User: The target is a winged helix-turn-helix domain-containing protein from Nocardioides.

Target sequence: MIAVQDVLVDPVARRVWRAGEEIVLSRMEFDLMHALISRAGEIVSRDELMRQVWGATFYTSSKTIDVHLGWVRRKLGDDSRDPTLIRTVRGRGLRFEPGAEGSAASHG

Starting binder: GLTRKEVLDLFMEEMRPEFEEFGLTEAQVKDFRESSEYLYRMEPYEGGGPDPDEPLDDEEIREYFDLFALAFRLFVAELRQ

Backbone model:
């Protein structure tokens, strides 16, 4: 189980919940979501996402990621003018936001 | 010029024979349309994109048609899993 903010992902069962409500994602939507949330707080480049999720070894449309990002955001309800779950970092890539808890926890 | 919503409306009308040929249910067509609305409301750039209600020029209209065509190809490909 991966838990970041109010999103919970079971990568074995391929199931996702937002604030306790299950969200049904397509195979590719789940793979994009999983790639981002498993590296929450890290900026993941579009090139890396294309390789990891779509297996692209040569140029395909970069808009493929943008299409799936829009679809994932809709289903998660992350559609505000200031998205709180998945942000685009201009010129660098995408980041699943870890929330305050992920950066503050330091426990021996 | 057409707005992004009007371009999507036109795309959905132009693609009706293709939706039927691929055997999409009404629920699948509705899902595709609703998913595609997020493509122009949720721009990929940090800090938001252009005003979604602003009319497009001819080049932008073509670009949105191409975007929706890509989205349709991806939507259909993922149904075949």
């Amino acid at each position: 189980m991966i838990a970041v903010q109010d999103v919970l992902v079971d990568p074995v069962a391929r199931r996702v919940w937002r604030a306790g409500e299950e969200i049904v994602l397509s195979r590719m939507e789940f793979d994009l979501m999983h790639a981002l949330i498993s590296r929450a707080g890290e900026i993941v480049s579009r090139d890396e996402l294309m390789r990891q999720v779509w297996g692209a070894t040569f140029y395909t449309s970069s808009k493929t990621i943008d299409v799936h990002l829009g679809w994932v955001r809709r289903k998660l309800g992350d559609d505000s003018r200031d998205p709180t779950l998945i942000r685009t970092v201009r010129g660098r890539g995408l980041r699943f936001e870890p929330g305050a808890e992920g950066s503050a926890a330091s426990h021996g | 010029g057409l707005t992004r919503k009007e371009v999507l409306d036109l795309f959905m009308e132009e693609m009706r024979p293709e939706f039927e040929e691929f055997g999409l249910t009404e629920a699948q067509v509705k899902d595709f349309r609703e998913s595609s609305e997020y493509l122009y409301r949720m721009e990929p750039y940090e800090g938001g994109g252009p005003d979604p209600d602003e009319p497009l020029d001819d080049e932008e209209i073509r670009e949105y048609f191409d975007l929706f065509a890509l989205a349709f190809r991806l939507f259909v490909a993922e149904l075949r899993q």

Every binding outcome here is a prediction drawn from computed structures of the complex, not a measurement.

The first candidate is Y38R+A71S+F75Y. Binder Y38 lies against target G70, R74 and D79, hydrogen bonding to D79, while A71 touches target V67 and F75 meets target W71. What happens?

Expert: The predicted effect is strongly negative, and the starting design remains the incumbent. No reliable binding arrangement emerges. Arginine may be repelled by target R74, and the other edits bring hydroxyls to nonpolar contacts.

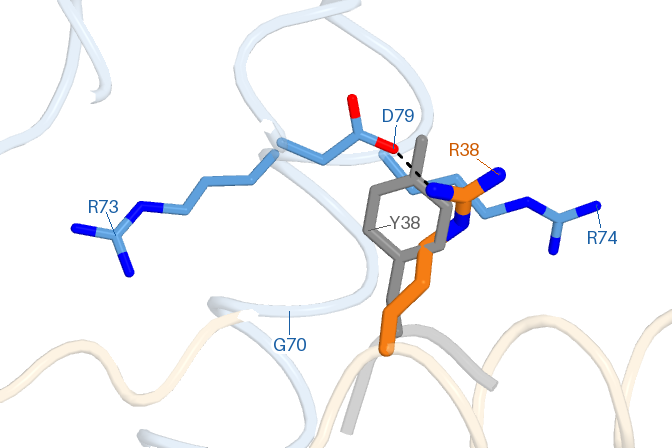
Y38R near target G70, R73, R74 and D79, with the old side chain gray, the new one orange and target residues blue. Only one of the repeated predictions is pictured each time, with dashes for its possible hydrogen bonds; the text counts only contacts that most of the models share.

User: What about S35T+L39M+E78Q? Binder S35 touches target W71 and hydrogen bonds to R74, and L39 rests on target V67. E78 hydrogen bonds to target S26 and H68 and touches M28.

Expert: By the model, this candidate is far less likely to bind, and its placement is uncertain. Threonine's extra methyl may crowd position 35, or the loss of E78's charge may matter.

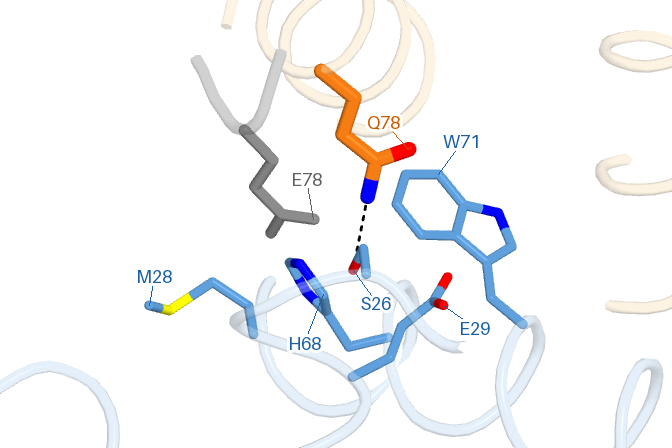
E78Q beside target S26, M28, H68 and W71.

User: Next is M42Y+P44Y+A71M. Binder M42 touches target D79, P44 has no consistent partner, and A71 sits against target V67.

Expert: The predicted effect is negative, with no dependable pose. All three side chains grow, so crowding is a plausible cause.

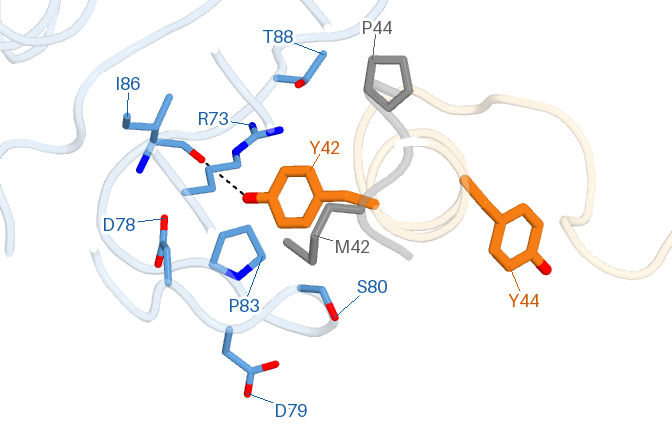
M42Y and P44Y with target R73, D79, S80 and T88.

User: And D31E+L67E+E78P? Binder D31 forms a salt bridge with target R74, L67 leans on target K63, and E78 hydrogen bonds to target S26 and H68.

Expert: Binding becomes much less likely in the model, which cannot place the binder firmly. Proline cannot make glutamate's side-chain hydrogen bonds and may disrupt the binder's third helix.

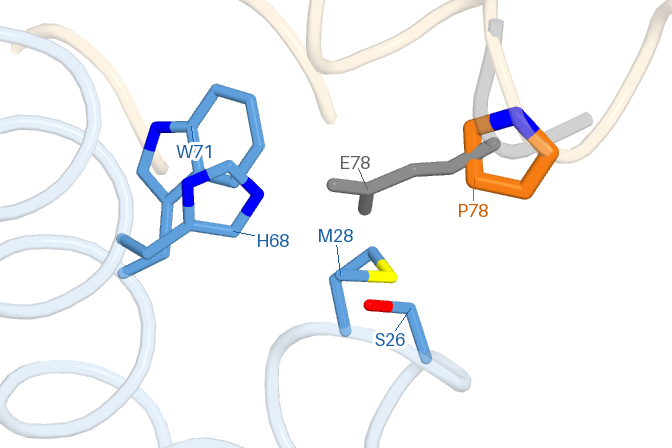
E78P laid onto the earlier design's pose, near target S26, M28 and H68.

User: How does D31E+S35W+L70D fare? Binder D31 and S35 both engage target R74, S35 also touches target W71, and L70 lies along target K63.

Expert: It has a large negative predicted effect and no settled pose. Tryptophan may not fit serine's space, and aspartate gives up a nonpolar surface suited to lysine's hydrocarbon stem.

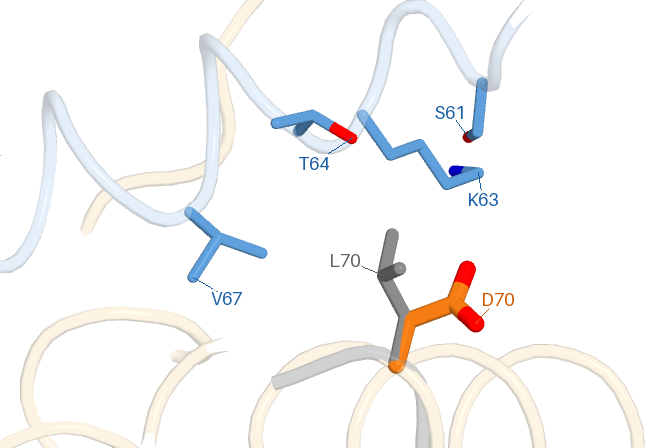
L70D laid onto the earlier design's pose, near target K63, T64 and V67.

User: Take D31P+M42F+E43A. Binder D31 pairs with target R74, M42 touches target D79, and E43 only grazes target R73.

Expert: The model finds this much less likely to bind and leaves the contacts unresolved. Proline removes a salt-bridging group and may distort the second helix, though the other edits could contribute.

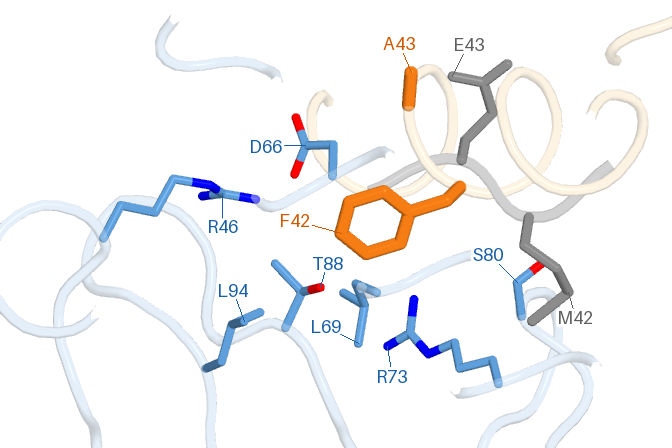
M42F and E43A with target D66, L69, R73 and S80.

User: What does P44E+L70N do? Binder P44 makes no lasting contact, and L70 rests on target K63.

Expert: The predicted effect is sharply negative, without a trustworthy complex. Asparagine may be too short and polar to replace leucine, or losing proline may reshape the binder's backbone.

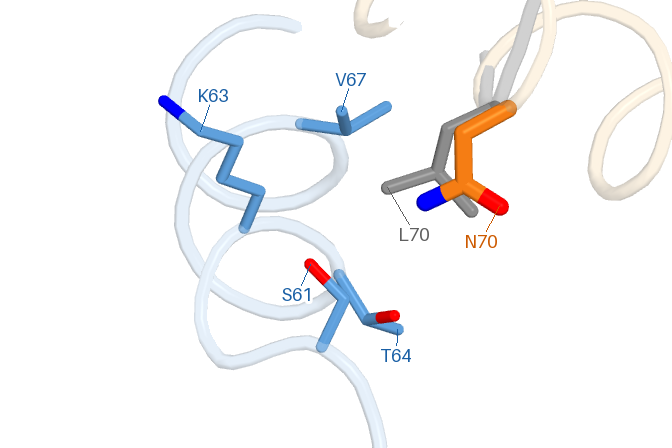
L70N laid onto the earlier design's pose, near target K63, T64 and V67.

User: Consider E34Y+E46R+L74Y. Binder E34 forms a salt bridge with target R74, and E46 forms one with target R87 while touching T88. Binder L74 nestles among target T64, V67, H68 and W71.

Expert: This candidate is less likely to bind, by the model, and its pose is unclear. Both acids facing target arginines disappear, and tyrosine may be too large for leucine's niche.

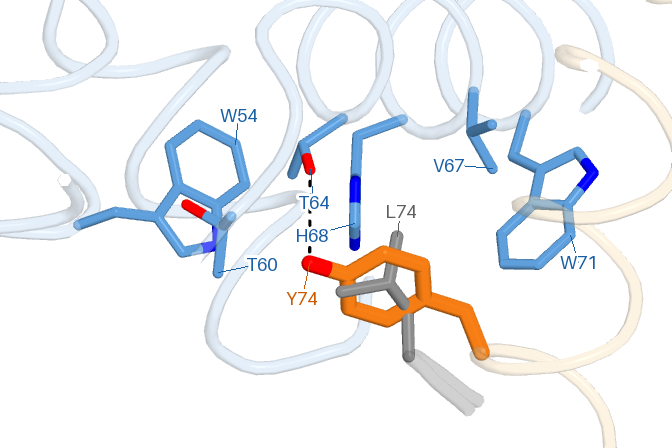
L74Y among target T64, V67, H68 and W71.

User: And M42Q+L70H+E78L? Binder M42 meets target D79, L70 meets target K63, and E78 hydrogen bonds to target S26 and H68.

Expert: The prediction is strongly negative, with no firm placement. Two nonpolar side chains turn polar and a hydrogen-bonding one turns nonpolar, so each could be mismatched with its surroundings.

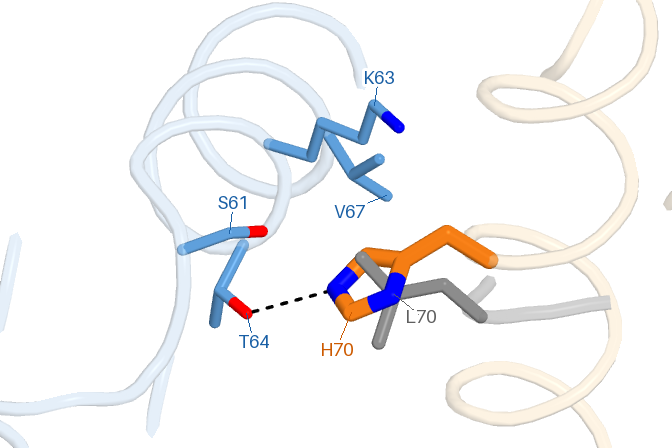
L70H near target S61, K63, T64 and V67.

User: What about E43A+L67Q+E78Q? Binder E43 brushes target R73, L67 lies on target K63, and E78 reaches target S26, M28 and H68.

Expert: Modelled binding is far less likely, and the arrangement is undetermined. Removing two acids may weaken attraction to this arginine-rich target, while L67Q gives up nonpolar packing.

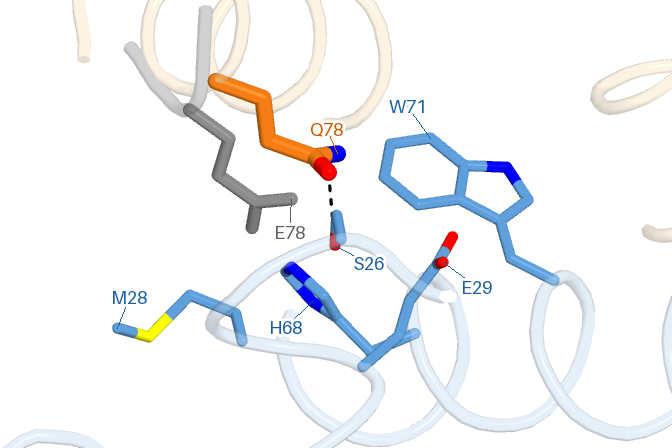
E78Q with target S26, M28, E29 and H68.

User: Next is S35A+E46D+R80N. Binder S35 touches target W71 and hydrogen bonds to R74, E46 pairs with target R87 and touches T88, and R80 has no regular partner.

Expert: The predicted effect is positive, and this candidate becomes the incumbent, carrying all three edits forward. A35 rests against target R74, D46 just skims target T88, V89 and R90, and N80 has no stable contact. Binder M42 gains target D66 and G70, and Y45 gains target R90.

Alanine is small and favors helices, which may help the second helix settle against the target. The edits arrive together, however, so none can take the credit.

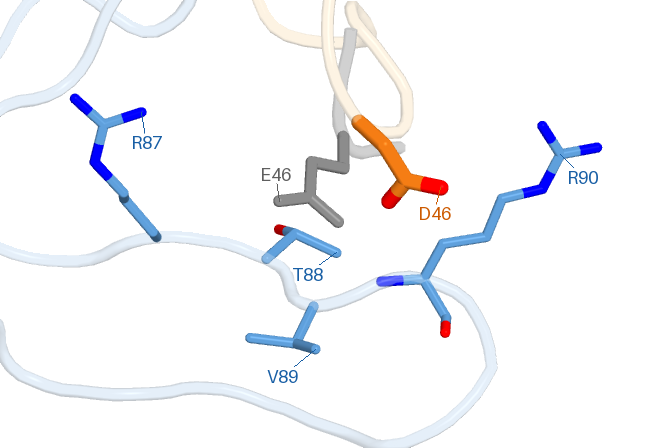
E46D beside target R87, T88, V89 and R90.

User: On that incumbent, how does Y38F+L39I+Q81M do? Binder Y38 touches target R74, L39 touches target V67, and Q81 touches target R27.

Expert: The predicted effect is about neutral, so the incumbent stays. F38 keeps target R74, I39 adds target W71 to V67, and M81 adds target M28 to R27. An aromatic ring at 38 and a nonpolar chain at 39 seem to preserve the fit, but the added contacts bring no evident gain.

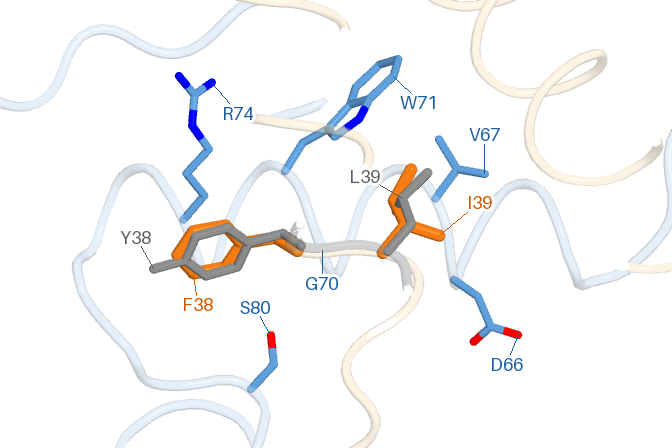
Y38F and L39I with target V67, G70, W71 and R74.

User: And E34R+M42F? Binder E34 forms a salt bridge with target R74, and M42 now lies against target D66, G70 and S80.

Expert: The model makes binding far less likely and offers no reliable pose. The charge reversal probably turns attraction to target R74 into repulsion, and a rigid ring may fit less well than flexible methionine.

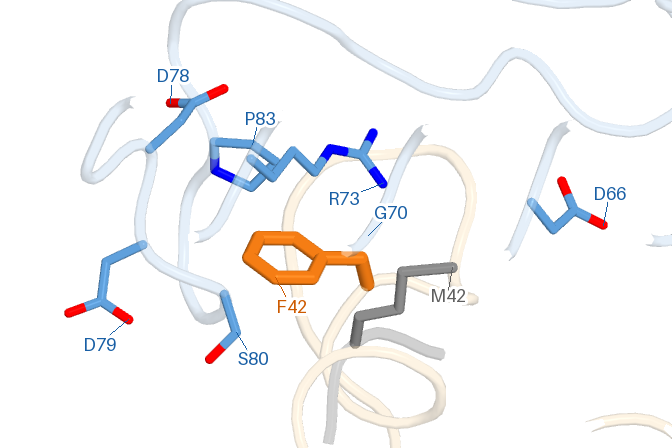
M42F near target D66, G70, R73 and S80.

User: What about Y38F+E78Q? Binder Y38 rests on target R74, while E78 touches target M28 and H68 and hydrogen bonds to H68.

Expert: Here the predicted effect is negative. F38 contacts target R74 and D79. Q78 hydrogen bonds to target S26 and H68 and touches W71, but loses M28. Binder P44 gains a backbone hydrogen bond to target T88.

These contacts do not readily explain the decline. Since Y38F also appears in the neutral candidate, the lost charge at 78 is the likelier cause, though it is not isolated.

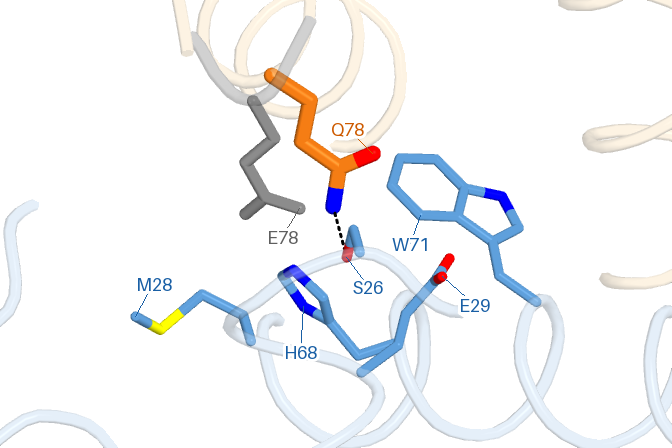
E78Q among target S26, M28, H68 and W71.

User: Take A35I+L70I+E78Y. Binder A35 meets target R74, L70 meets target K63 and V67, and E78 engages target M28 and H68.

Expert: This is much less likely to bind, by the model, with no clear docking position. Branched isoleucine may crowd position 35, and tyrosine replaces another acid with a bulky ring.

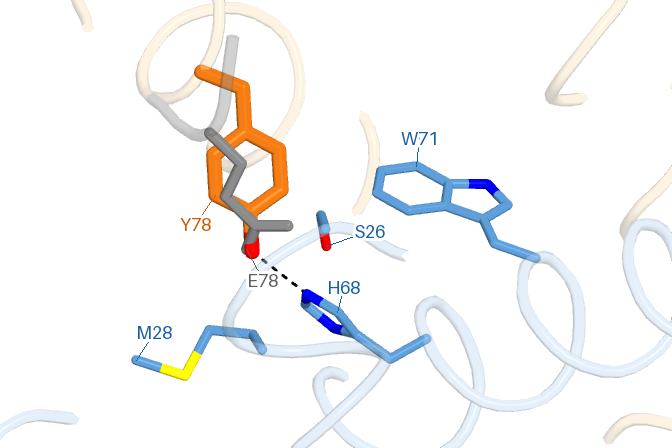
E78Y near target S26, M28, H68 and W71.

User: How about Y45S+D46N+Q81H? Binder Y45 lies on target R90, D46 skims target T88, V89 and R90, and Q81 touches target R27.

Expert: A large negative effect is predicted. None of the new side chains holds a consistent contact, and binder M42 loses target D66 and G70. The ring and acid at 45 and 46 may help hold this end of the second helix in place.

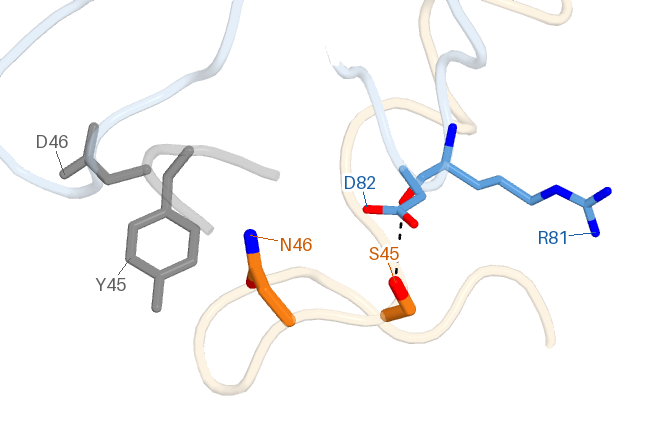
Y45S and D46N with the old binder laid onto the new pose, near target R81 and D82.

User: And L39N+R41G+D46I? Binder L39 rests on target V67, R41 grazes target S80 and R81, and D46 lightly meets target T88, V89 and R90.

Expert: The model rates it less likely to bind. N39 touches target G70 instead of V67, while G41 and I46 have no lasting partners. Binder M42 loses target D66 and G70, and Y45 loses target R90. Asparagine is probably a poor match for valine, and glycine may loosen the helix.

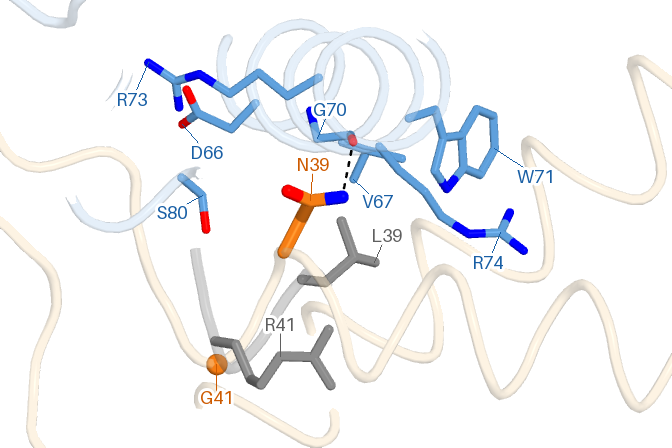
L39N and R41G with target V67, G70, R74 and S80.

User: What does A35D+Y38F do? Binder A35 and Y38 both lie against target R74.

Expert: Its predicted effect is strongly negative, and no convincing pose forms. Y38F keeps a pose in two other candidates, so suspicion falls on A35D. Even beside an arginine, this spot may be too tight for a carboxylate.

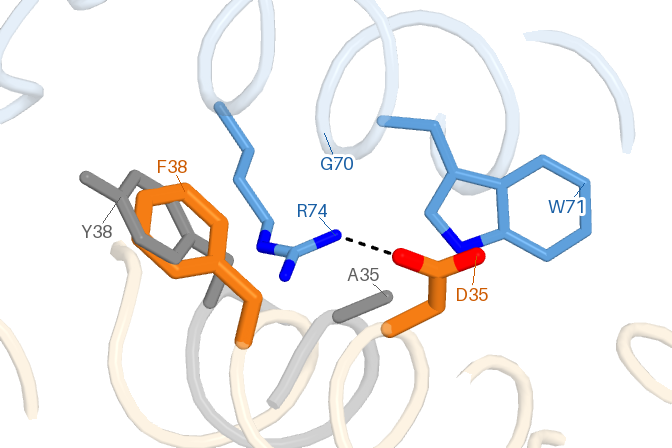
Y38F and A35D near target G70, W71 and R74.

User: What about R41E+G47S? Binder R41 brushes target S80 and R81, and G47 has no regular contact.

Expert: By the model, this candidate is far more likely to bind, and it becomes the incumbent. E41 only grazes target S80, and S47 only grazes target R90. The larger changes are elsewhere: binder Y38 gains target G70 and a hydrogen bond to the backbone of target S80. Binder M42 gains target R73 but loses D66, and Y45 leaves target R90.

Swapping a positive charge for a negative one near target R81 may let the helix sit better, and serine may restrict the backbone more than glycine. Neither edit is tested alone.

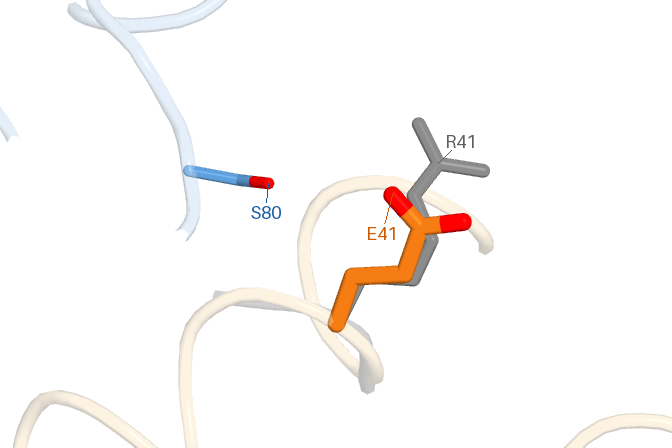
R41E beside target S80.

User: Which design is best overall, and what does this target want?

Expert: The best carries S35A+R41E+E46D+G47S+R80N. It is predicted to be far more likely to bind than the start, with a confidently modelled interface.

Final binder: GLTRKEVLDLFMEEMRPEFEEFGLTEAQVKDFREASEYLYEMEPYDSGGPDPDEPLDDEEIREYFDLFALAFRLFVAELNQ

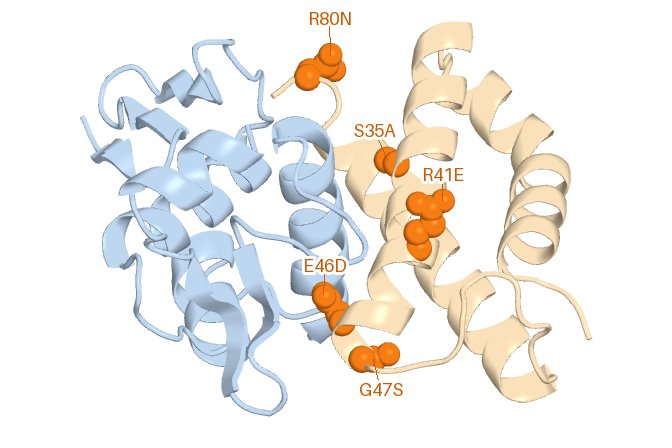
The whole final complex, with the target pale blue, the binder pale orange and side chains that differ from the start as orange spheres.

The predictions favor acids facing the target's arginines. Binder D31 and E34 form salt bridges with target R74, while D46 pairs with target R73 and hydrogen bonds to T88. Binder E41 may add charge complementarity.

Along the second helix, they favor small A35 against target R74 and nonpolar L39 on target V67. The ring of binder Y38 covers target G70, R73 and R74, and the residue hydrogen bonds to the backbone of target D78 and S80. Flexible M42 meets target L69, G70 and R73, and Y45 rests on target R81.

On the third helix, nonpolar L70, A71, L74 and F75 cover the target patch around K63, V67 and W71, with L74 also reaching T64 and H68. Binder E78 hydrogen bonds to target S26 and H68, and every candidate replacing it fares worse in the model.

The predictions argue against larger side chains at binder position 35, aromatic rings at 42, polar replacements for the contacting leucines, new prolines in the helices and removing the interface acids. Because every candidate combines edits, each of these preferences remains an inference.